# Tuning an antibody against an acyl carrier protein

The target, an acyl carrier protein from Pseudoalteromonas: MSVDRGNLTMLFVDTLKINDADLNKSFSESGGNSVLAMKFILRAKKESGLEIPMEWLFNNKPISQLIDDIHDLSL

The starting antibody Fv: VH: EVQLVESGGGLVQPGRSLTLSCGASGFTLSDHVMHWVRQAPGKGLEWVSGIRRSSSTTGYADSVKGRFIISRDNAKNSLYLHMRSLTAEDTALYYCAKQRGSRSLLGLALDYWGQGTLVTVSS VL: QSVLTQPPSVSAAPGQKVAISCSGSTSNIGVYGVSWYQQFPGTAPKLLLYDTNKRPSGIPDRFSGSKSGTSATLGITGLQTGDEAVYFCSTIGYGFIAVLFGGGTKLTVL

Structure prediction before any mutation:
């Protein structure tokens, strides 16, 4: 089963302290930095067993696209 | 039991088109990332194209971009590679391969492969 | 040219051990795990190791893997004549969907 899109959305929203209306911005454009990226990655691992490369958070894709990528590529 | 069976290979002239098919059994093809990998005679493995599970997101090796199209038909549990403008450099055994499901996006592995279908591009 | 570099061939006697190297870069093996494939003549590749050091069911523990920095190593101990094959390393390529392969290493068991 794929990782739930709703849970991924909430993880980004909680980590970045943003609204889900702003998911068309990148992690960096939403105020993300290395500290927040590490928090996101550690929570994803702890809560879902999901291991995400840190560089994905800095590849300038919109967060909505990152959610799609993670959902489509994980099980 | 997971099986992948490629078909549609053959001898074609340069500049022509060919469509390869890969029938999947033992799993739902649309639940997995799928790939085409080719191997020229006596040579190594070359990734050609991939398609994601729940989207139309696709990827292509530079050597085939603009000429090859990967697609799938969920009702037939089948993967396709539509090849256009073939050249001698496209001569290879073409494998269909399934990506192993994982919650780790730190690695990628192709856990099941078909037997391959041979494409020969020659005058 | 392969992005991942492997020696073209290695050889050793039955019962001995070998190591097959795979050299990449900071943008591939430096970030991602490595998988290894075994290919006998006339057959499709078979997944031998994934996530650098994990064995699928049915692969004996005399096959092992590791990585350090931008390089990975497949180790094979207790060599058997049936291990004679070509071995490919692989990792994640650009764009989250591309797959990189090494050029392959032919193992000869003499």
């Amino acid at each position: 089963m794929s990782v739930d899109r709703g849970n991924l959305t909430m993880l980004f929203v909680d980590t970045l302290k943003i609204n889900d209306a702003d998911l068309n911005k990148s992690f960096s454009e939403s105020g993300g930095n290395s500290v927040l990226a590490m928090k996101f990655i550690l929570r994803a691992k702890k809560e879902s067993g999901l291991e995400i490369p840190m560089e994905w958070l800095f590849n300038n894709k919109p967060i909505s696209q990152l959610i799609d990528d993670i959902h489509d590529l994980s099980l | 039991e997971v099986q992948l069976v490629e078909s549609g290979g053959g001898l074609v002239q340069p500049g022509r088109s060919l469509t390869l098919s890969c029938g999947a059994s033992g799993f739902t093809l649309s639940d997995h990332v799928m790939h085409w990998v080719r191997q020229a005679p006596g040579k190594g493995l070359e990734w050609v194209s991939g398609i994601r599970r729940s989207s139309s997101t696709t990827g292509y090796a530079d050597s085939v971009k603009g000429r090859f199209i990967i697609s799938r038909d969920n009702a037939k549990n089948s993967l396709y590679l539509h090849m256009r403008s073939l050249t001698a450099e496209d001569t290879a055994l073409y494998y269909c391969a399934k990506q192993r499901g994982s919650r780790s996006l730190l690695g990628l592995a192709l856990d099941y492969w078909g037997q391959g279908t041979l494409v020969t591009v020659s005058s | 040219q392969s992005v991942l570099t492997q020696p073209p061939s290695v050889s050793a006697a039955p019962g001995q051990k070998v190591a097959i190297s795979c050299s990449g870069s900071t943008s591939n093996i430096g970030v991602y795990g490595v998988s290894w494939y075994q290919q006998f003549p006339g057959t499709a590749p078979k997944l031998l190791l994934y996530d650098t050091n994990k064995r699928p069911s049915g692969i004996p523990d005399r096959f092992s893997g590791s990585k350090s920095g931008t390089s990975a190593t497949l180790g094979i101990t207790g060599l058997q004549t049936g291990d004679e094959a070509v071995y490919f390393c692989s990792t994640i390529g650009y764009g989250f969907i591309a797959v990189l392969f090494g050029g392959g290493t032919k193992l000869t068991v003499l």

Antibody residues carry a VH or VL label, and unlabelled residues belong to the target. Numbering runs sequentially along each chain, not by an antibody scheme. All structures and binding outcomes here are computed, not measured.

The site joins two stretches of the target. One runs from S48 to W56 and mixes greasy residues with the acidic E51 and E55. The other is the helix around D69, D72 and L73, with the tail that ends at L75. CDR-H3 reaches across both, CDR-H2 faces the helix, and the VL loops sit by P53, E55 and W56. This starting design is the current lead, and each mutant is built on the lead of the moment and compared with it.

## 1. VH S102M

Honestly, the VH S102M mutant looks like a step backward in the prediction. This CDR-H3 serine makes a backbone-to-backbone hydrogen bond with L75. Methionine keeps that bond, and VH L105 even picks up L50, so the contacts don't explain the drop. The serine stays.

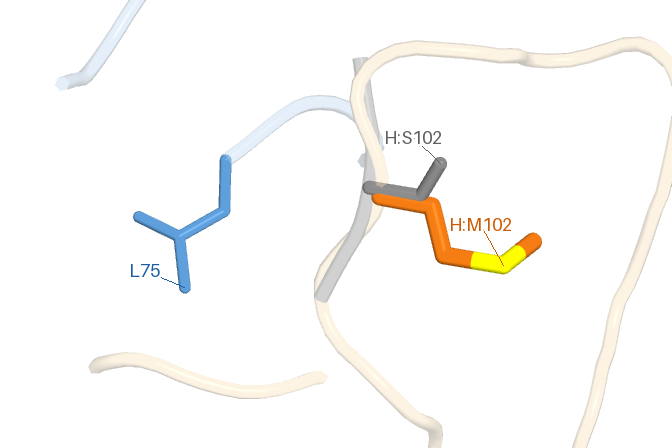
VH S102M beside L75, with the old side chain in gray, the new one in orange and the target in blue. Throughout, dashed lines are the polar contacts of just the one model drawn; the text follows the consensus of the predictions, so the two can differ.

## 2. VL F96K

My guess from the model is that VL F96K weakens binding badly. The phenylalanine in CDR-L3 rests against W56, but with lysine the complex can't be placed reliably. A charged tip is probably a poor substitute for an oily ring beside a tryptophan.

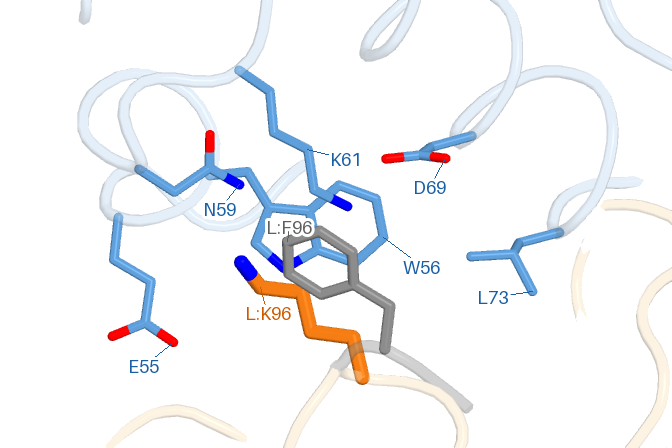
VL F96K laid onto the earlier design's pose, with E55, W56, N59, K61, D69 and L73.

## 3. VH V33A

With VH V33A, the predicted hold on the target is essentially unchanged. This CDR-H1 valine only grazes D72 and L73. Alanine makes no consistent contact, and VH R53 stops leaning on D72. The valine seems to contribute little, but with nothing gained it stays in the lead.

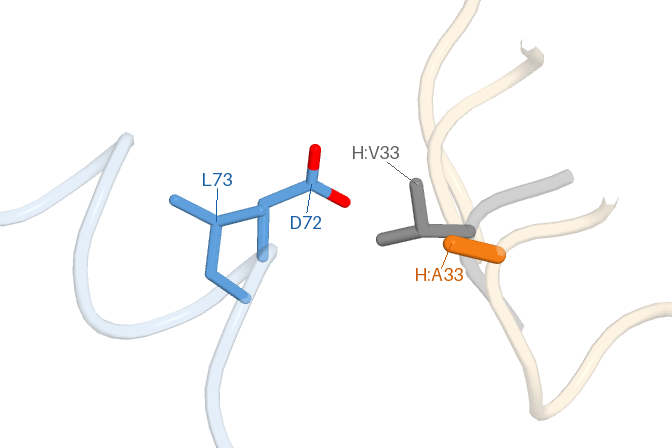
VH V33A near D72 and L73.

## 4. VH S55N

The VH S55N mutant looks like a wash in the model. The CDR-H2 serine hydrogen-bonds to D72, while asparagine merely brushes D72 and R5. That bond appears dispensable, perhaps because neighbouring residues also engage D72. The lead doesn't change.

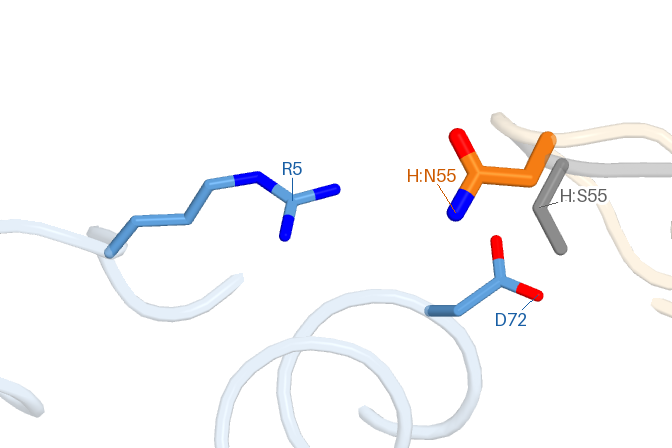
VH S55N with R5 and D72.

## 5. VH S102Y

I expect VH S102Y to weaken binding severely. Where serine offered its backbone to L75, tyrosine leaves the model without a trustworthy arrangement of the complex. Methionine hurt here and the bulkier tyrosine hurts more, which suggests that this part of the loop needs a small side chain.

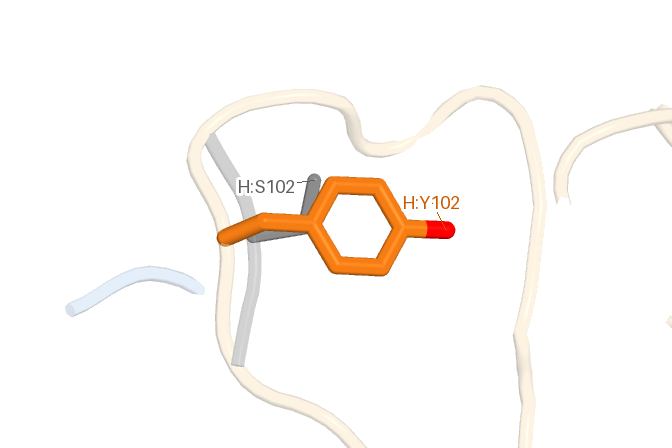
VH S102Y, with no target residue close enough to be drawn.

## 6. VH G101Q

With VH G101Q, the modelled grip stays about the same. Glutamine turns the glycine's glancing contact with L75 into real packing, and VH L105 gains P53, but VH R53 no longer rests on D72. There is apparently room for a side chain at this CDR-H3 position, with no net reward. The lead keeps its glycine.

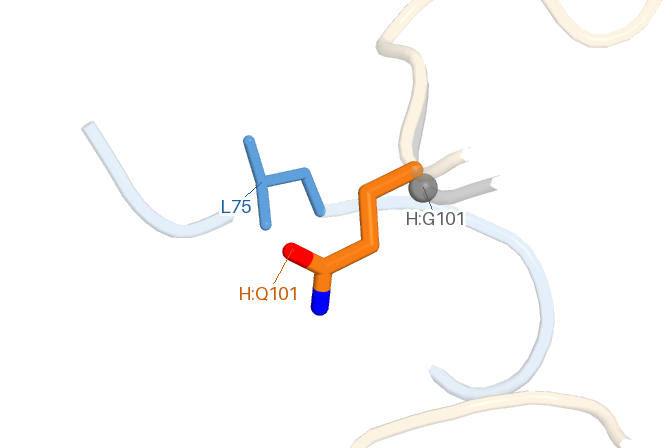
VH G101Q next to L75.

## 7. VH L105R

Honestly, the VH L105R mutant looks like a big step backward in the prediction. The leucine sits at the heart of the interface, nestled among W56, I70, L73 and S74 while its backbone bonds to that of E51. With arginine, no dependable binding mode emerges. The likely problem is burying a long, charged side chain in a mostly hydrophobic pocket.

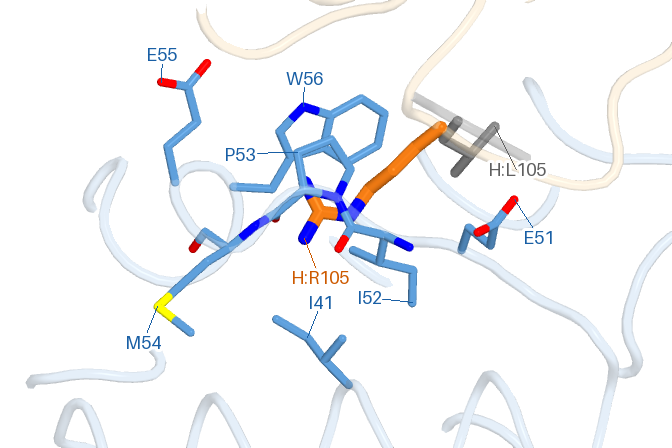
VH L105R laid onto the earlier design's pose, with I41, E51, I52, P53, M54, E55 and W56.

## 8. VL F96M

My guess from the model is that VL F96M strengthens binding. Phenylalanine packed only against W56, whereas methionine keeps that contact and extends to D69 and L73. A flexible, nonpolar chain plausibly follows this surface better than a rigid ring, without the charge that lysine brought. This mutant becomes the current lead.

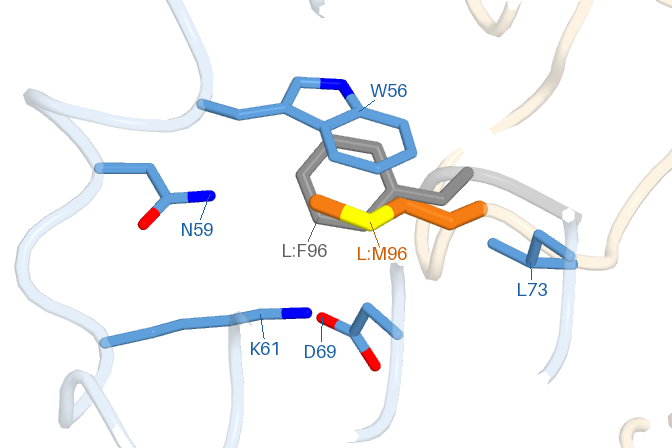
VL F96M among W56, N59, K61, D69 and L73.

## 9. VH L106F

With VH L106F, the predicted hold tightens. The CDR-H3 leucine lay against E51 and P53, and phenylalanine covers I52 as well. Elsewhere, VH R52 gains a salt bridge to D72 and VL M96 slips off D69. The broader ring probably suits this stretch, since aromatic faces pack well against proline and peptide backbone. The mutation joins VL F96M in the current lead.

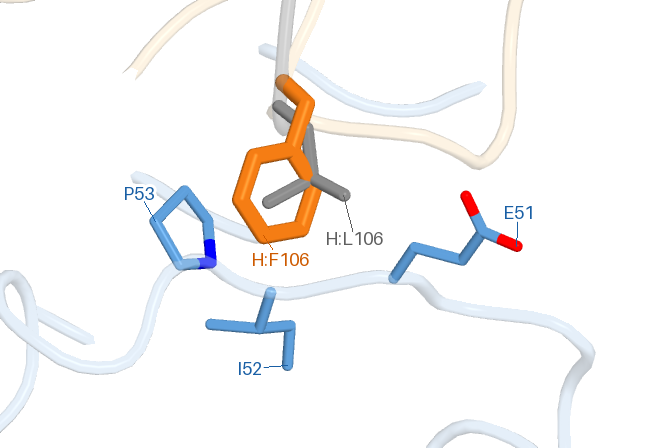
VH L106F against E51, I52 and P53.

## 10. VH V33L

The VH V33L mutant looks like a step down in predicted binding. Leucine firms up the valine's faint contact with L73, but the salt bridge from VH R52 to D72 disappears. Since alanine was tolerated here, the extra bulk may be crowding the neighbouring loop. Valine stays.

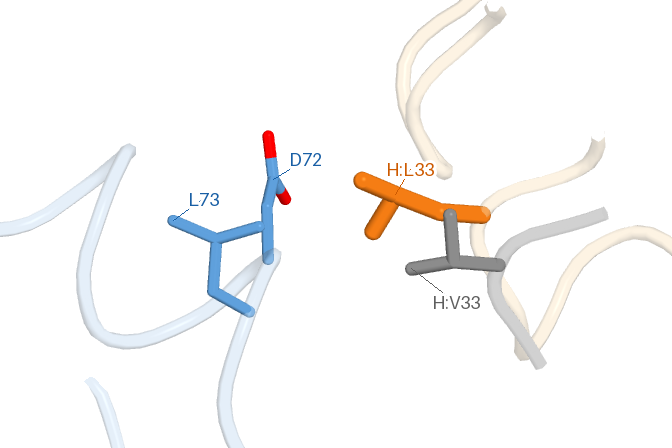
VH V33L near D72 and L73.

## 11. VL M96I

I expect VL M96I to leave binding about where it is. Isoleucine contacts W56 and L73 just as methionine does, and VH R53 gains a hydrogen bond to the backbone of D72. The position seems to care more about a nonpolar, non-aromatic side chain that reaches L73 than about its exact shape. The lead keeps methionine.

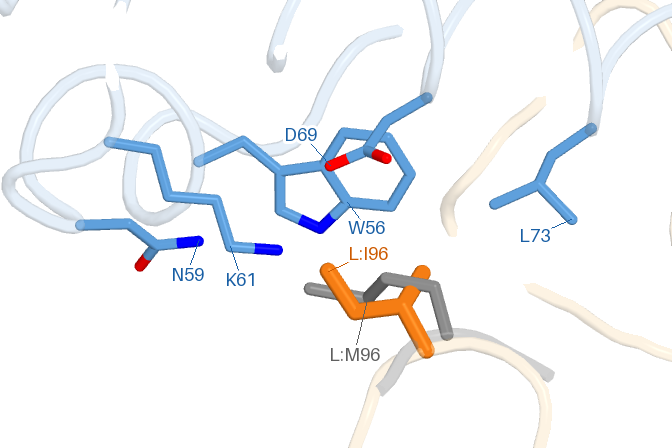
VL M96I among W56, N59, K61, D69 and L73.

## 12. VL Y32L

With VL Y32L, the modelled grip loosens dramatically. This CDR-L1 tyrosine lies against P53 and hydrogen-bonds to W56. Leucine does neither and only skims W56, although VL Y94 now contacts that tryptophan.

The losses spread across the site: VH R52 leaves L73, VH R53 drops its bond to the S74 backbone, and VH S102 drops its bond to L75. Tyrosine's ring and hydrogen bonding may together help seat the whole antibody, and it stays.

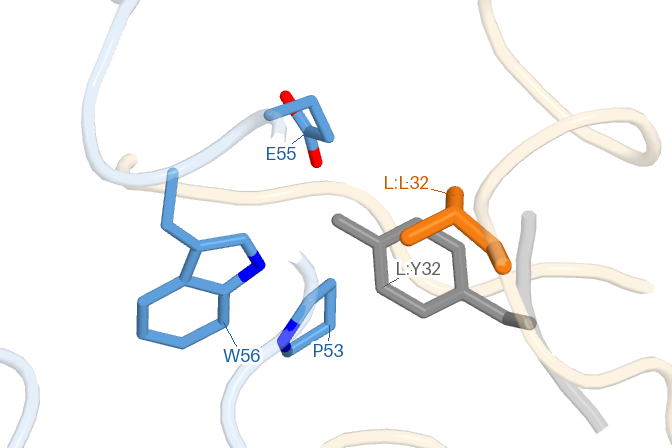
VL Y32L with P53, E55 and W56.

## 13. VL V31H

Honestly, the VL V31H mutant looks like a setback in the prediction. Valine in CDR-L1 sits against E55, which histidine hardly reaches. VH L105 gains P53, but VH R52 loses its packing against D69 and its salt bridge to D72. A compact side chain seems to fit here better than a polar ring, even beside an acid. The lead is unchanged.

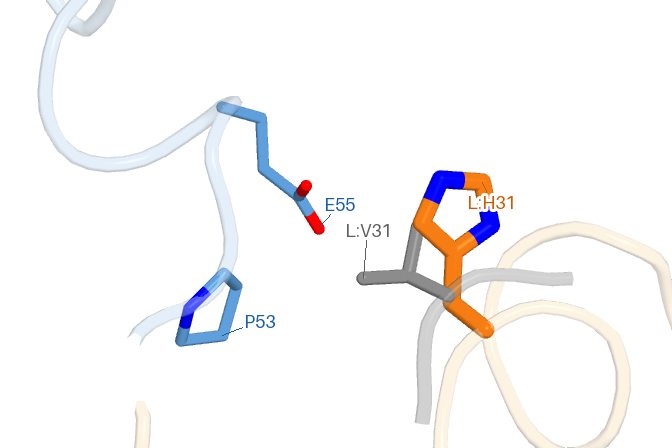
VL V31H with P53 and E55.

## 14. VH L105Y

My guess from the model is that VH L105Y weakens binding drastically. Leucine's snug fit among W56, I70, L73 and S74 gives way to a complex that can't be placed with any certainty. Tyrosine is uncharged yet fails as arginine did, so the pocket probably objects to size, to a polar tip, or to both.

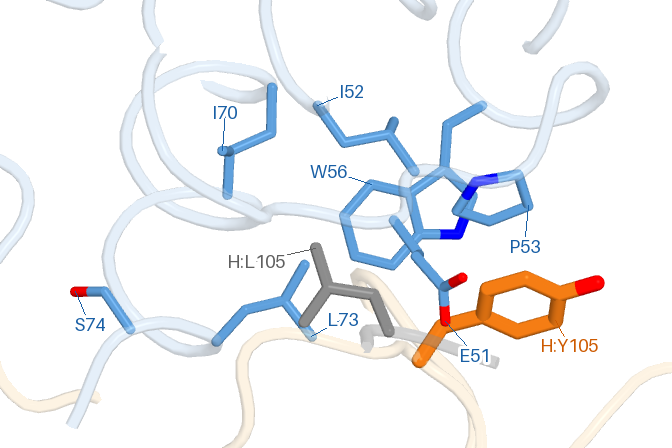
VH L105Y with E51, I52, P53, W56, I70, L73 and S74.

## 15. VH S104N

With VH S104N, the predicted hold gets firmer. The CDR-H3 serine both touches E51 and hydrogen-bonds to it, while asparagine keeps only the packing. VL M96 regains D69, and VH R52 loses its salt bridge to D72.

These contacts don't readily explain the gain. They do suggest that the salt bridge alone is a poor guide, since it also vanished in mutants that fared worse. The mutation is carried into the current lead.

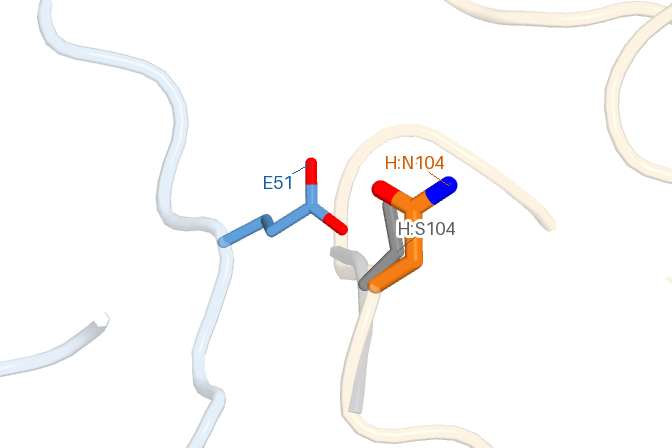
VH S104N beside E51.

## 16. VH S56L

The VH S56L mutant looks like a step backward in the model. Neither serine nor leucine has a consistent target contact at this CDR-H2 position. Even so, VH R52 comes off L73 and VH S102 loses its backbone bond to L75. The effect is presumably indirect, perhaps a shift in how the loop sits. Serine stays.

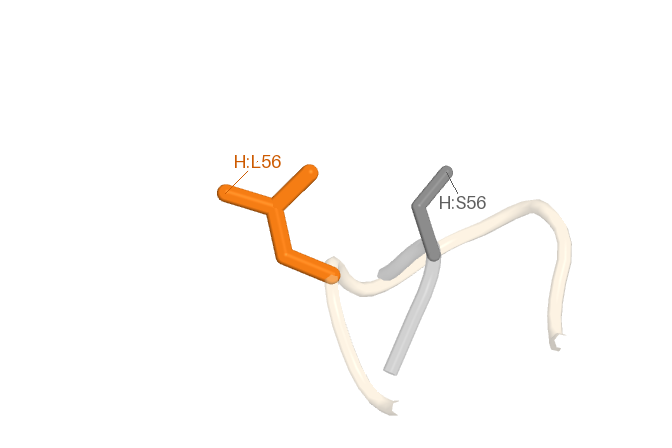
VH S56L with the old binder laid onto the new pose and no target residue close enough to be drawn.

## 17. VH T57V

I expect VH T57V to weaken binding. Threonine in CDR-H2 just brushes D72, and valine has no lasting contact. So small a change in contacts explains little. The two side chains are nearly the same shape, so the missing hydroxyl may matter to the loop or its polar surroundings. The lead keeps threonine.

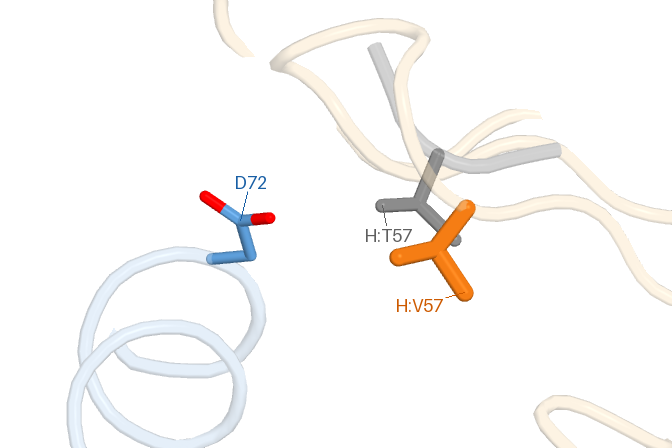
VH T57V near D72.

## 18. VH R52S

With VH R52S, the modelled hold is about the same. The CDR-H2 arginine lies along D69, D72 and L73 and forms a salt bridge with D69. Serine contacts only D72, to which it hydrogen-bonds. Meanwhile VH S56 and the backbone of VH S54 also bond to D72, and VH V33 settles against L73. These new contacts appear to compensate for the arginine, but bring no advantage, so the mutation is not adopted.

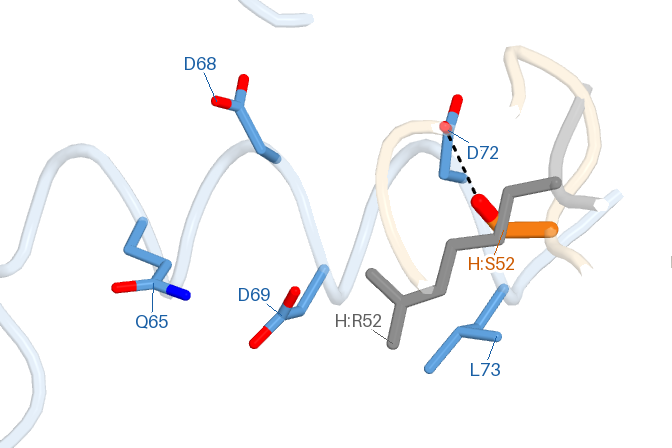
VH R52S with Q65, D68, D69, D72 and L73.

## The final design

The best design is mutant 15, which combines VL F96M, VH L106F and VH S104N. It is predicted to bind far better than the start, and its interface is modelled with confidence.

Its sequence: VH: EVQLVESGGGLVQPGRSLTLSCGASGFTLSDHVMHWVRQAPGKGLEWVSGIRRSSSTTGYADSVKGRFIISRDNAKNSLYLHMRSLTAEDTALYYCAKQRGSRNLFGLALDYWGQGTLVTVSS VL: QSVLTQPPSVSAAPGQKVAISCSGSTSNIGVYGVSWYQQFPGTAPKLLLYDTNKRPSGIPDRFSGSKSGTSATLGITGLQTGDEAVYFCSTIGYGMIAVLFGGGTKLTVL

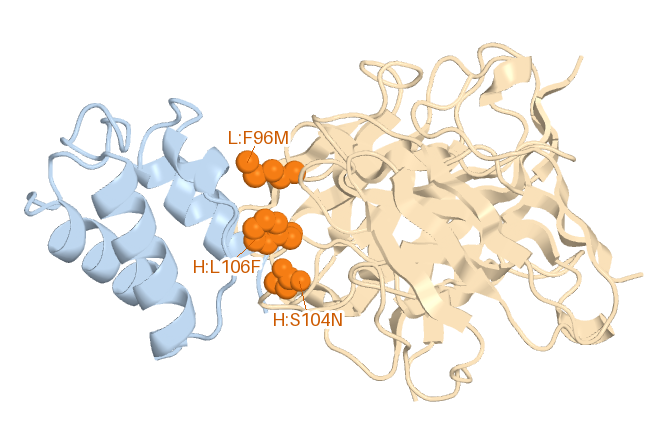
The whole final complex, with the target in pale blue, the binder in pale orange and the side chains that differ from the start as orange spheres.

## What this target wants

The predictions favor a largely hydrophobic core around P53, W56, I70 and L73. They favor leucine at VH 105 to fill the pocket, tyrosine at VL 32 to cover P53 and bond to W56, methionine or isoleucine at VL 96 to span W56 and L73, and phenylalanine at VH 106 to lie along E51 to P53.

Around that core, CDR-H3 holds on through backbone hydrogen bonds to E51 and L75, with a small serine preferred at VH 102 and asparagine at VH 104. VH R53 and VH R103 also bond to the target's backbone, though neither was varied. Near D69 and D72, the models favor a polar CDR-H2 but can spare individual interactions, including the salt bridge from VH R52.

The predictions argue against positive charge at VH 105 or VL 96, even with acids nearby, and against extra bulk at VH 33, VH 102, VH 105 or VL 31. They also disfavor replacing the VL 32 tyrosine with leucine, or putting greasy side chains at VH 56 and VH 57.